# Fv mutations against a Woesearchaeota Myb-like protein

The starting design is an antibody Fv that sits across helices and adjoining loops of a Myb-like domain-containing protein from Candidatus Woesearchaeota.

Target: MKQRQELIRPWTSEEEDLLRKTYPTTSDEEIRRIFGRSIESIKGKVYRLRIRRDWRVIKEKLSRKTKERWARIKEGQKNTS

Starting design: VH: EVQLVESGGGLVQPGGSLRLSCAASEFTISDNFMSWVRQAPGKGLEWVSVIEVEGKTSYADSVKGRFTISRDSSKNTLYLQMNSLRAEDTAVYYCARLMVVLKNKYWGQGTLVTVSS VL: DIQMTQPPSPLFASVGDRVTITCRASQSVGNFQAWYQQKPGKAPKLLIYKFTGDTSGVPSRFSGSGSETEFTLTISSLQPDDFATYYCQQSYTDVWTFGQGTKVEIK

A model of the two together, with the target as the first chain:
């Protein structure tokens, strides 16, 4: 019955609003600590809400490996432009 | 209403063990980062441990190797197993959910652990 | 572990004073810093989570500033309800730490 307990914590509208304000400029490690959620849950929600990174800020903060991951995510959002 | 209720505190001799429990209502422990925080009488707050949604655990250096945080999703309960207790572990132990800034932060009432001969 | 250092207790102030408490981290914690208020016999209460700035249910006289290694809590006009102990806290690493606390007392 694990699925029922996981469904108890839906994303609230307050959390979605905060995600829109913070995700564009906040690293993966930082964002998961703010929300107390897995990065997978956050990225899934970000994708469904069409929230995008501010690449100018992110490029200055991210390592080469993390930057490559963000480039793939940005490419996956082609249908939003 | 959201509640966190700690239990399992008491008087124990140095070198002894205790297990603290924290029962949660109105939210699911396994969907949240959950923490133990302690406060020695007349002293400041000291973070003890956190368990993350994915199950990763982390500990303050002062308790690492002696304390174990865990949870039981079927009982919606957080635990702290405390072994090899020392006098400096004497404190009120709080169970807390600290990471959701848009909701009220939830702290239990605390349970007192006294380590004394 | 990252050490969070606050001014020692007590900090004496009068009602109406502008009160500032500065907290220094031993290394950068980015914006992963919070301020908590605690009154005797009560559990701590979150005032400010630096990253979001949202403090629903917290009086507007409380504000936080700073980043990385230095953070400041400001009470713009101290009220009788504000005499309490204030804790700086970081959640940047997996091992969280609190400052030692700063008790604001009546002058």
């Amino acid at each position: 019955m694990k699925q029922r307990q996981e469904l108890i914590r839906p994303w609230t509208s307050e959390e979605e609003d905060l995600l829109r304000k913070t995700y564009p400029t906040t690293s993966d490690e930082e964002i998961r600590r703010i929300f107390g959620r897995s990065i997978e849950s956050i990225k899934g929600k970000v994708y469904r809400l069409r929230i995008r990174r501010d690449w100018r800020v992110i490029k200055e903060k991210l390592s080469r490996k993390t930057k490559e991951r963000w480039a793939r995510i940005k490419e996956g959002q082609k249908n939003t432009s | 209403e959201v509640q966190l209720v700690e239990s399992g505190g008491g008087l124990v001799q140095p070198g002894g063990s205790l297990r603290l429990s924290c029962a949660a209502s109105e939210f699911t422990i396994s969907d949240n980062f959950m923490s133990w925080v302690r406060q020695a009488p007349g002293k400041g707050l000291e973070w003890v441990s956190v368990i993350e949604v994915e199950g990763k655990t982390s500990y303050a250096d002062s308790v690492k190797g002696r304390f174990t945080i865990s949870r039981d999703s079927s009982k919606n309960t957080l635990y702290l197993q405390m072994n090899s207790l020392r006098a400096e572990d004497t404190a009120v132990y709080y169970c807390a959910r600290l990471m959701v800034v848009l909701k009220n932060k939830y702290w239990g009432q605390g349970t007192l652990v006294t380590v004394s001969s | 572990d990252i050490q969070m250092t606050q001014p020692p207790s007590p900090l004496f102030a009068s009602v109406g004073d502008r009160v500032t408490i500065t907290c220094r981290a031993s290394q950068s914690v980015g914006n992963f810093q919070a301020w908590y208020q605690q009154k005797p016999g009560k559990a701590p209460k979150l005032l400010i989570y630096k990253f979001t700035g949202d403090t629903s249910g917290v009086p507007s006289r409380f504000s936080g500033s700073g980043s990385e290694t230095e953070f400041t809590l400001t009470i713009s006009s101290l009220q009788p309800d504000d005499f309490a102990t204030y804790y700086c806290q970081q959640s940047y690493t997996d091992v969280w730490t609190f400052g030692q606390g700063t008790k604001v007392e009546i002058k």

Numbering is sequential along each chain, and binder residues are marked VH or VL. CDR-H1 lies along target I8 and R9, while VH F33 and VH M99 cover target R33 and G36. VL F32 and VL F51 flank target I34. Salt bridges join VH E52 to target R32 and VL D94 to target R33.

All structures and binding effects here are computed, not measured, and may be mistaken.

## Trial 1: VH T28H/VL Y92D

VH T28 rests on target I8, and VL Y92 has a backbone hydrogen bond to target R33. There is reason to expect that the pair makes binding neither stronger nor weaker, so the starting design remains the working design. The histidine lies against target L7, and the aspartate only grazes target K65. Neither original side chain appears essential.

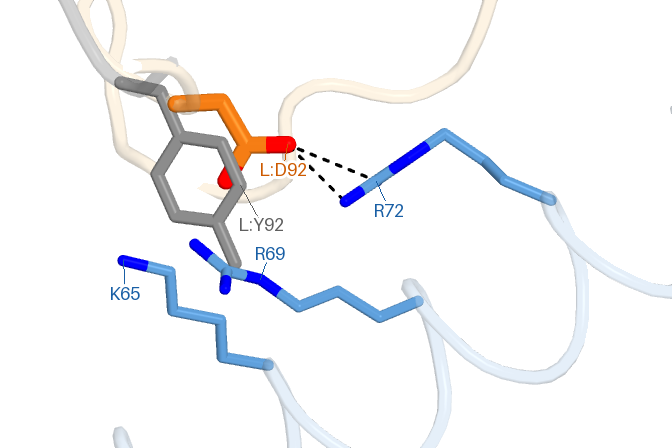
VL Y92D near target K65, R69 and R72 (blue), with the old side chain (gray) overlaid on the pose of the new one (orange). Each close-up shows one of several predicted models, with close polar atoms joined by dashes; a bond that most other predictions lack is treated as absent in the text.

## Trial 2: VH V53F/VL Y92V

VH V53 brushes the target's G36–S38 loop, and VL Y92 bonds through its backbone to target R33. Against the working design, predicted binding is weaker, and the pair is dropped. The variant cannot be placed reliably. Since VL position 92 has already tolerated aspartate, a bulky phenylalanine crowding the loop is the likelier cause.

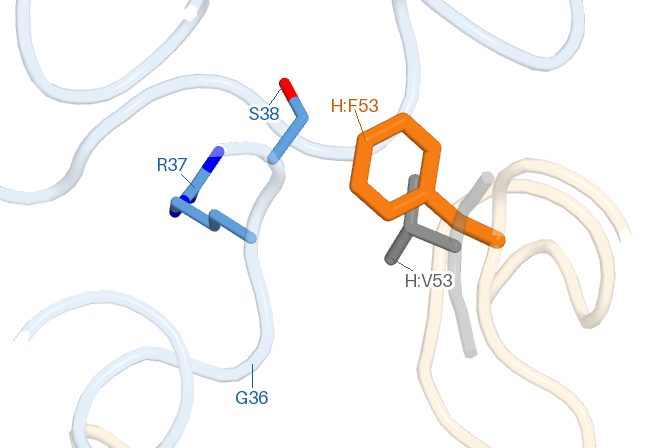
VH V53F, overlaid on the earlier pose, beside target G36, R37 and S38.

## Trial 3: VH F33Y

VH F33 lies against target R33 and G36. Compared with the working design, the tyrosine variant shows a predicted loss of affinity and is set aside. Its placement is uncertain, though the added hydroxyl may be hard to accommodate in these surroundings.

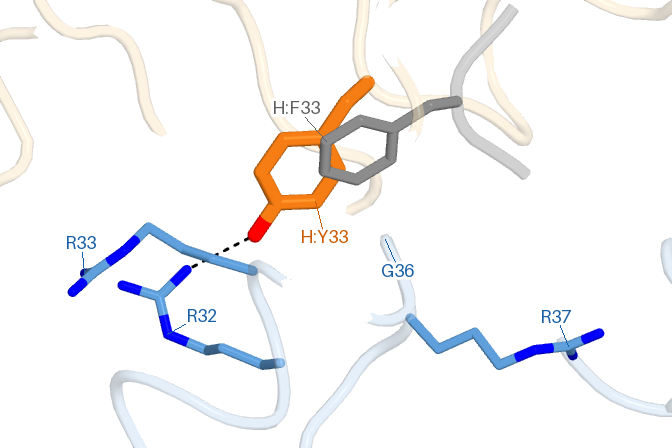
VH F33Y with target R32, R33, G36 and R37.

## Trial 4: VH E54D/VL F32N

VH E54 touches target S38 near the like-charged E40, and VL F32 covers target E30 and I34. Binding is expected to stay about the same, and neither mutation is kept. The aspartate has no stable partner, and the asparagine only skims target E30 and I34. Reduced repulsion might offset the lost packing.

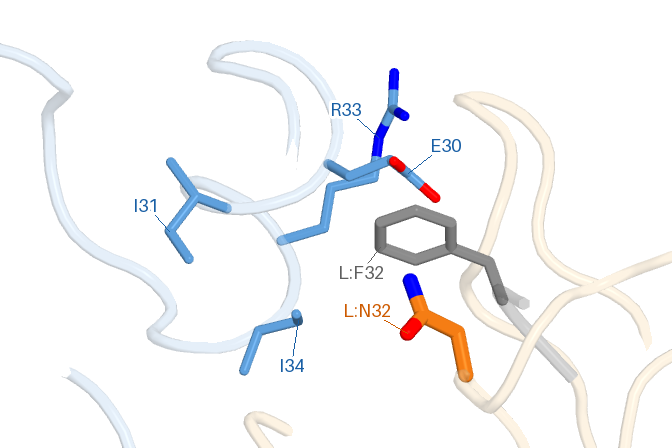
VL F32N with target E30, I31, R33 and I34.

## Trial 5: VH F33Y/L102T

VH F33 meets target R33 and G36, while VH L102 just reaches target E15. Versus the working design, the prediction is weaker binding, so both are discarded. No dependable pose emerges. The tyrosine could account for the loss, as in trial 3, and threonine does not rescue it.

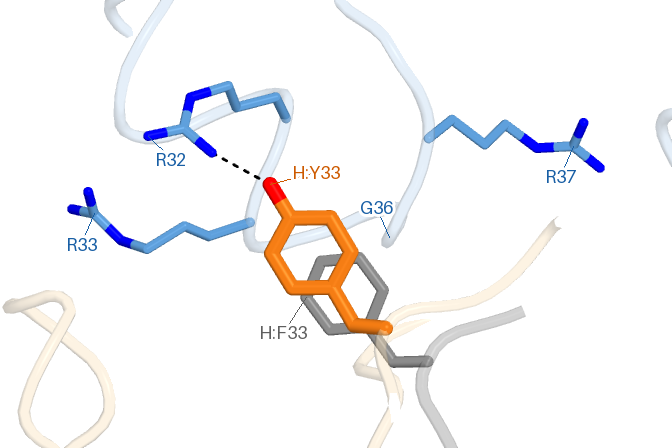
VH F33Y beside target R32, R33, G36 and R37.

## Trial 6: VH N32Y

VH N32 hydrogen-bonds to target R9. The binder carrying tyrosine shows a predicted gain in affinity and becomes the working design. Packing against target R9 replaces the hydrogen bond. An aromatic ring probably offers arginine's long chain and flat, charged tip more surface than a small amide can.

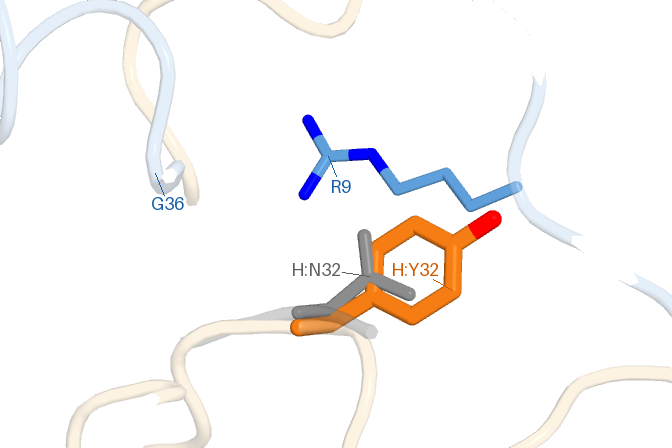
VH N32Y with target R9 and G36.

## Trial 7: VH Y32D/E52D

VH Y32 leans on target R9, and VH E52 forms a salt bridge with target R32. There is reason to expect much weaker binding, and the pair is rejected. The new contacts are uncertain. Although both aspartates complement arginine in charge, one removes the ring and the other may be too short for the bridge.

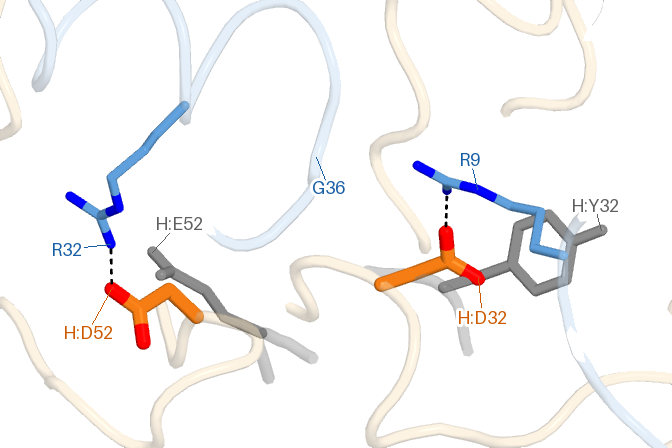
VH Y32D/E52D with target R9, R32 and G36.

## Trial 8: VH D31Q/K56S

VH D31 meets target R9 through packing and a backbone hydrogen bond, while VH K56 sits near the similarly charged target R32. Against the working design, computed binding is stronger, and both are carried forward. Glutamine keeps the hydrogen bond and spreads over target L7, I8 and R9, whereas serine makes no lasting contact. Broader packing, less repulsion or both could be responsible.

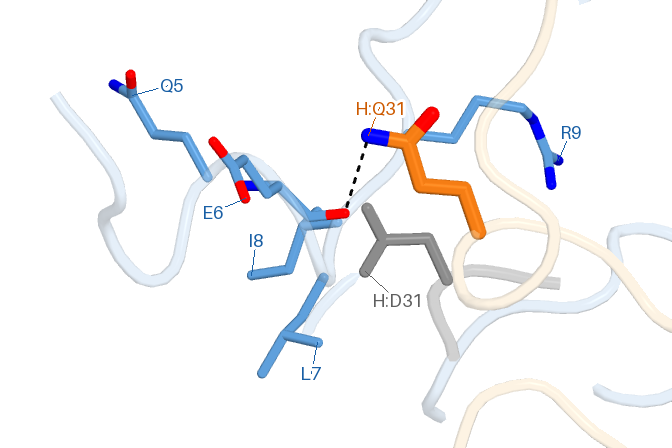
VH D31Q along target Q5 through R9.

## Trial 9: VH F33Y/V101Y

VH F33 now rests on target G36. VH V101 touches target I34 and F35, with a hydrogen bond between its backbone and that of I34. Compared with the working design, the variant shows a modelled gain in affinity, and both mutations are kept.

The pose shifts. VH Y33 hydrogen-bonds to target R32, and VH Y101 reaches target L18 while retaining the backbone bond. CDR-H1 gains bonds to the backbone of target L7 and R9, and VL F51 leaves target T22 and I34. Because VH F33Y fared poorly earlier, its effect probably depends on VH Y101 or the intervening mutations.

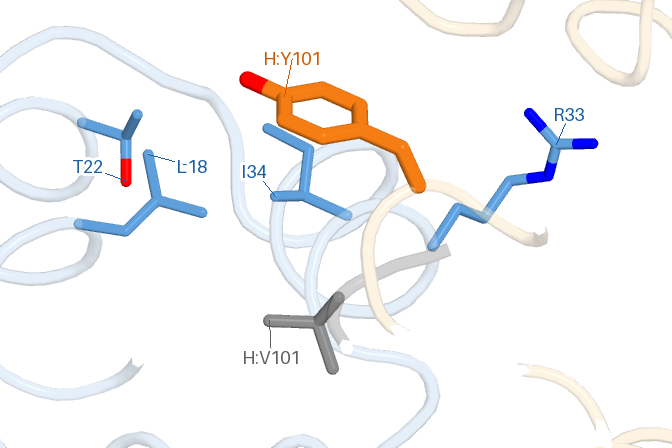
VH V101Y with target L18, T22, R33 and I34, the old binder overlaid on the new pose.

## Trial 10: VH T28F/VL F51W

VH T28 touches target E6 and hydrogen-bonds to the backbone of target L7, while VL F51 lies on target E14 and L18. The pair is expected to weaken binding greatly and is dropped, with no reliable pose to inspect. Phenylalanine lacks threonine's hydroxyl and tryptophan may crowd the helix, so either could contribute.

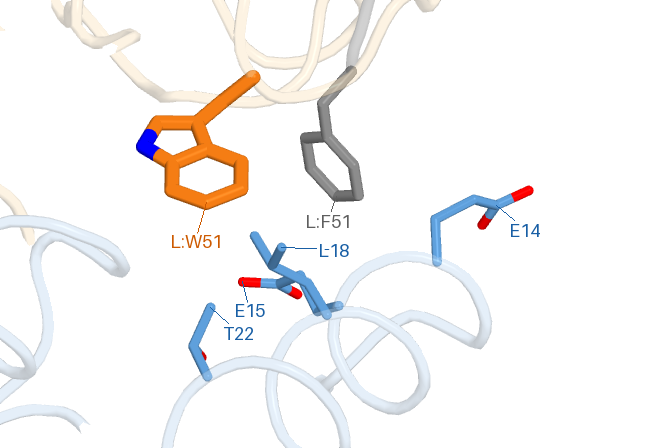
VL F51W, overlaid on the earlier pose, with target E14, E15, L18 and T22.

## Trial 11: VL F32I/F51L

VL F32 covers target R33 and I34, and VL F51 covers target E14 and L18. Predicted binding is far weaker than for the working design, which stands. In a shifted pose, both new residues touch target I34, the leucine also meets T22, and CDR-H1 loses bonds to the backbone of target L7 and R9. The rings may help hold the Fv at an angle that allows those bonds.

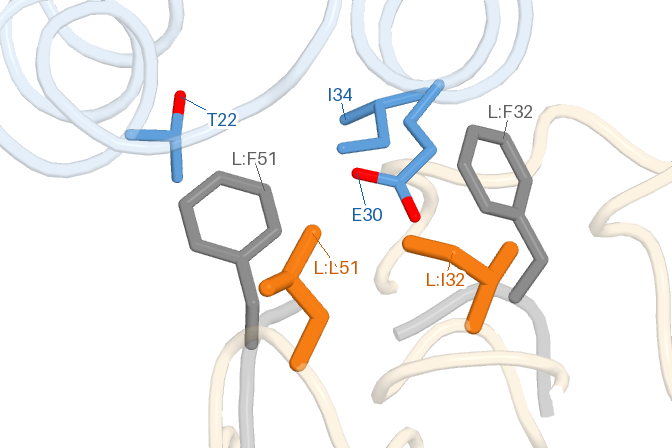
VL F32I/F51L with target T22, E30 and I34, the old binder overlaid on the new pose.

## Trial 12: VH M99G/VL G30K

Neither VH M99 nor VL G30 has a stable target contact at this stage. The binder carrying both mutations shows a predicted gain in affinity and becomes the working design. The lysine forms a salt bridge with target E30, and the glycine lightly meets target I34, F35 and G36. The charge pair is a plausible cause, but removing methionine's bulk may also help.

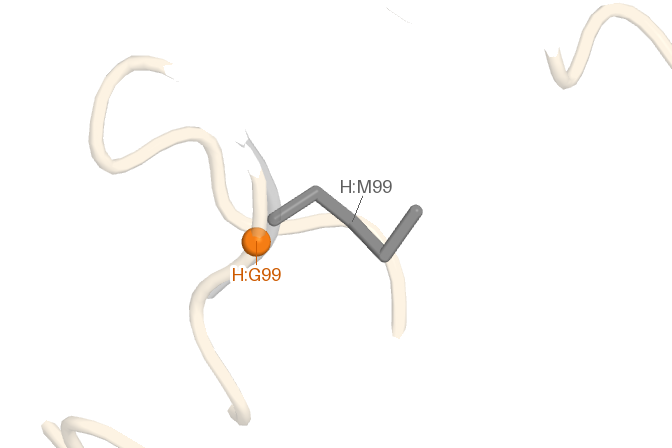
VH M99G, with no target residue near enough to draw.

## Trial 13: VH V100L/VL T93S

VH V100 contacts target E15, and VL T93 has a backbone hydrogen bond to target R33. There is reason to expect little change in binding, and the pair is not kept. Leucine extends to target L18 and F35, while serine only brushes target R33. The added packing and lost bond may cancel.

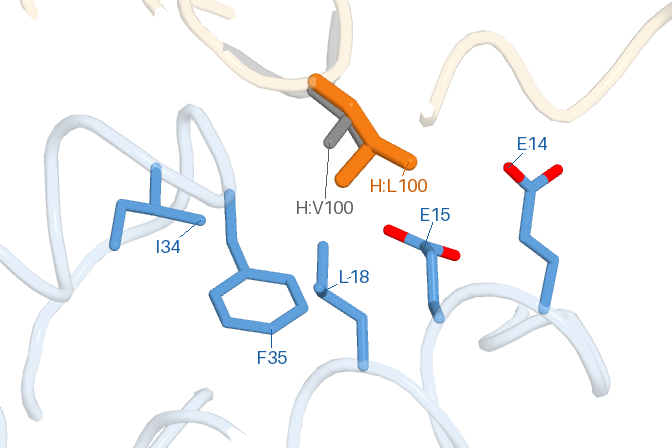
VH V100L with target E14, E15, L18, I34 and F35.

## Trial 14: VL Y92K/T93S

VL Y92 and VL T93 both bond to target R33 through their backbones. Predicted binding is about equivalent to that of the working design, which is retained. Both bonds persist, suggesting that the loop's path matters more than these side chains.

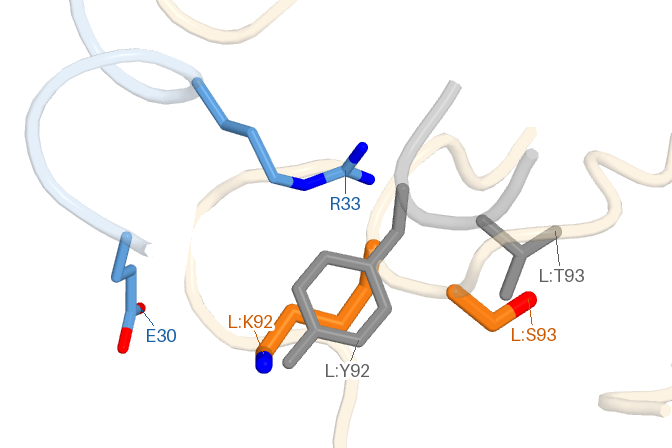
VL Y92K/T93S with target E30 and R33.

## Trial 15: VL Y92K/W96M

VL Y92 bonds through its backbone to target R33, which VL W96 only grazes. Compared with the working design, the variant shows essentially no change in computed affinity and is not adopted. Both contacts survive, and VL D94 gains a salt bridge with target R33. The contacts do not explain why this brings no benefit.

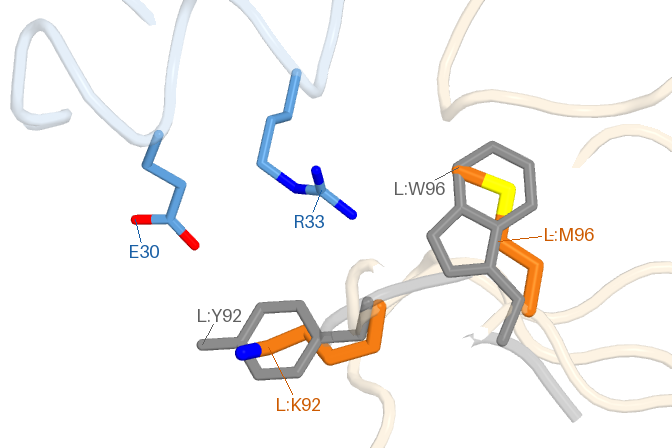
VL Y92K/W96M with target E30 and R33.

## The final design

The best design carries VH D31Q/N32Y/F33Y/K56S/M99G/V101Y and VL G30K. It has a confidently modelled interface and is predicted to bind far more strongly than the starting design.

Final design: VH: EVQLVESGGGLVQPGGSLRLSCAASEFTISQYYMSWVRQAPGKGLEWVSVIEVEGSTSYADSVKGRFTISRDSSKNTLYLQMNSLRAEDTAVYYCARLGVYLKNKYWGQGTLVTVSS VL: DIQMTQPPSPLFASVGDRVTITCRASQSVKNFQAWYQQKPGKAPKLLIYKFTGDTSGVPSRFSGSGSETEFTLTISSLQPDDFATYYCQQSYTDVWTFGQGTKVEIK

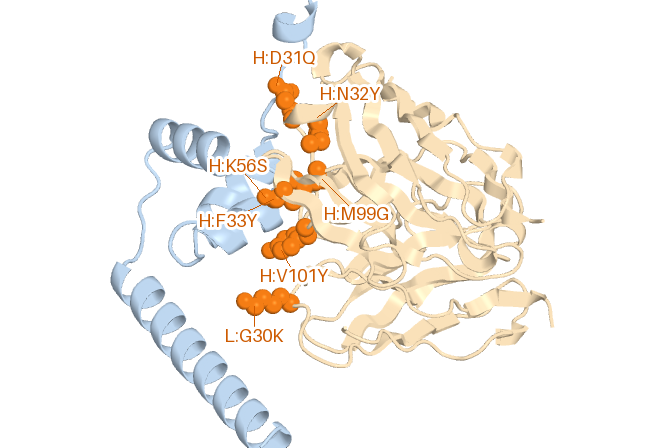
The final complex, with the target pale blue, the binder pale orange and the changed side chains as orange spheres.

## What the predictions favor

At the target's L7–R9 loop, the predictions favor an aromatic ring at VH 32, the only gain traced to a single mutation, alongside hydrogen-bonding VH T28 and VH Q31. Target R32 takes a glutamate at VH 52 and, in the final surroundings, a tyrosine at VH 33, with a neutral residue at VH 56. Target I34 and L18 are covered by rings at VH 101, VL 32 and VL 51. Lysine at VL 30 complements target E30 and is favored together with glycine at VH 99. The backbone of VL 91–93 holds target R33, leaving some freedom in the side chains at VL 92 and 93.

The warnings come from paired mutations, so individual blame is uncertain. The predictions disfavor aspartates at VH 32 and 52, phenylalanine at VH 28 or 53, tryptophan at VL 51, and replacing both VL F32 and VL F51 with aliphatic side chains.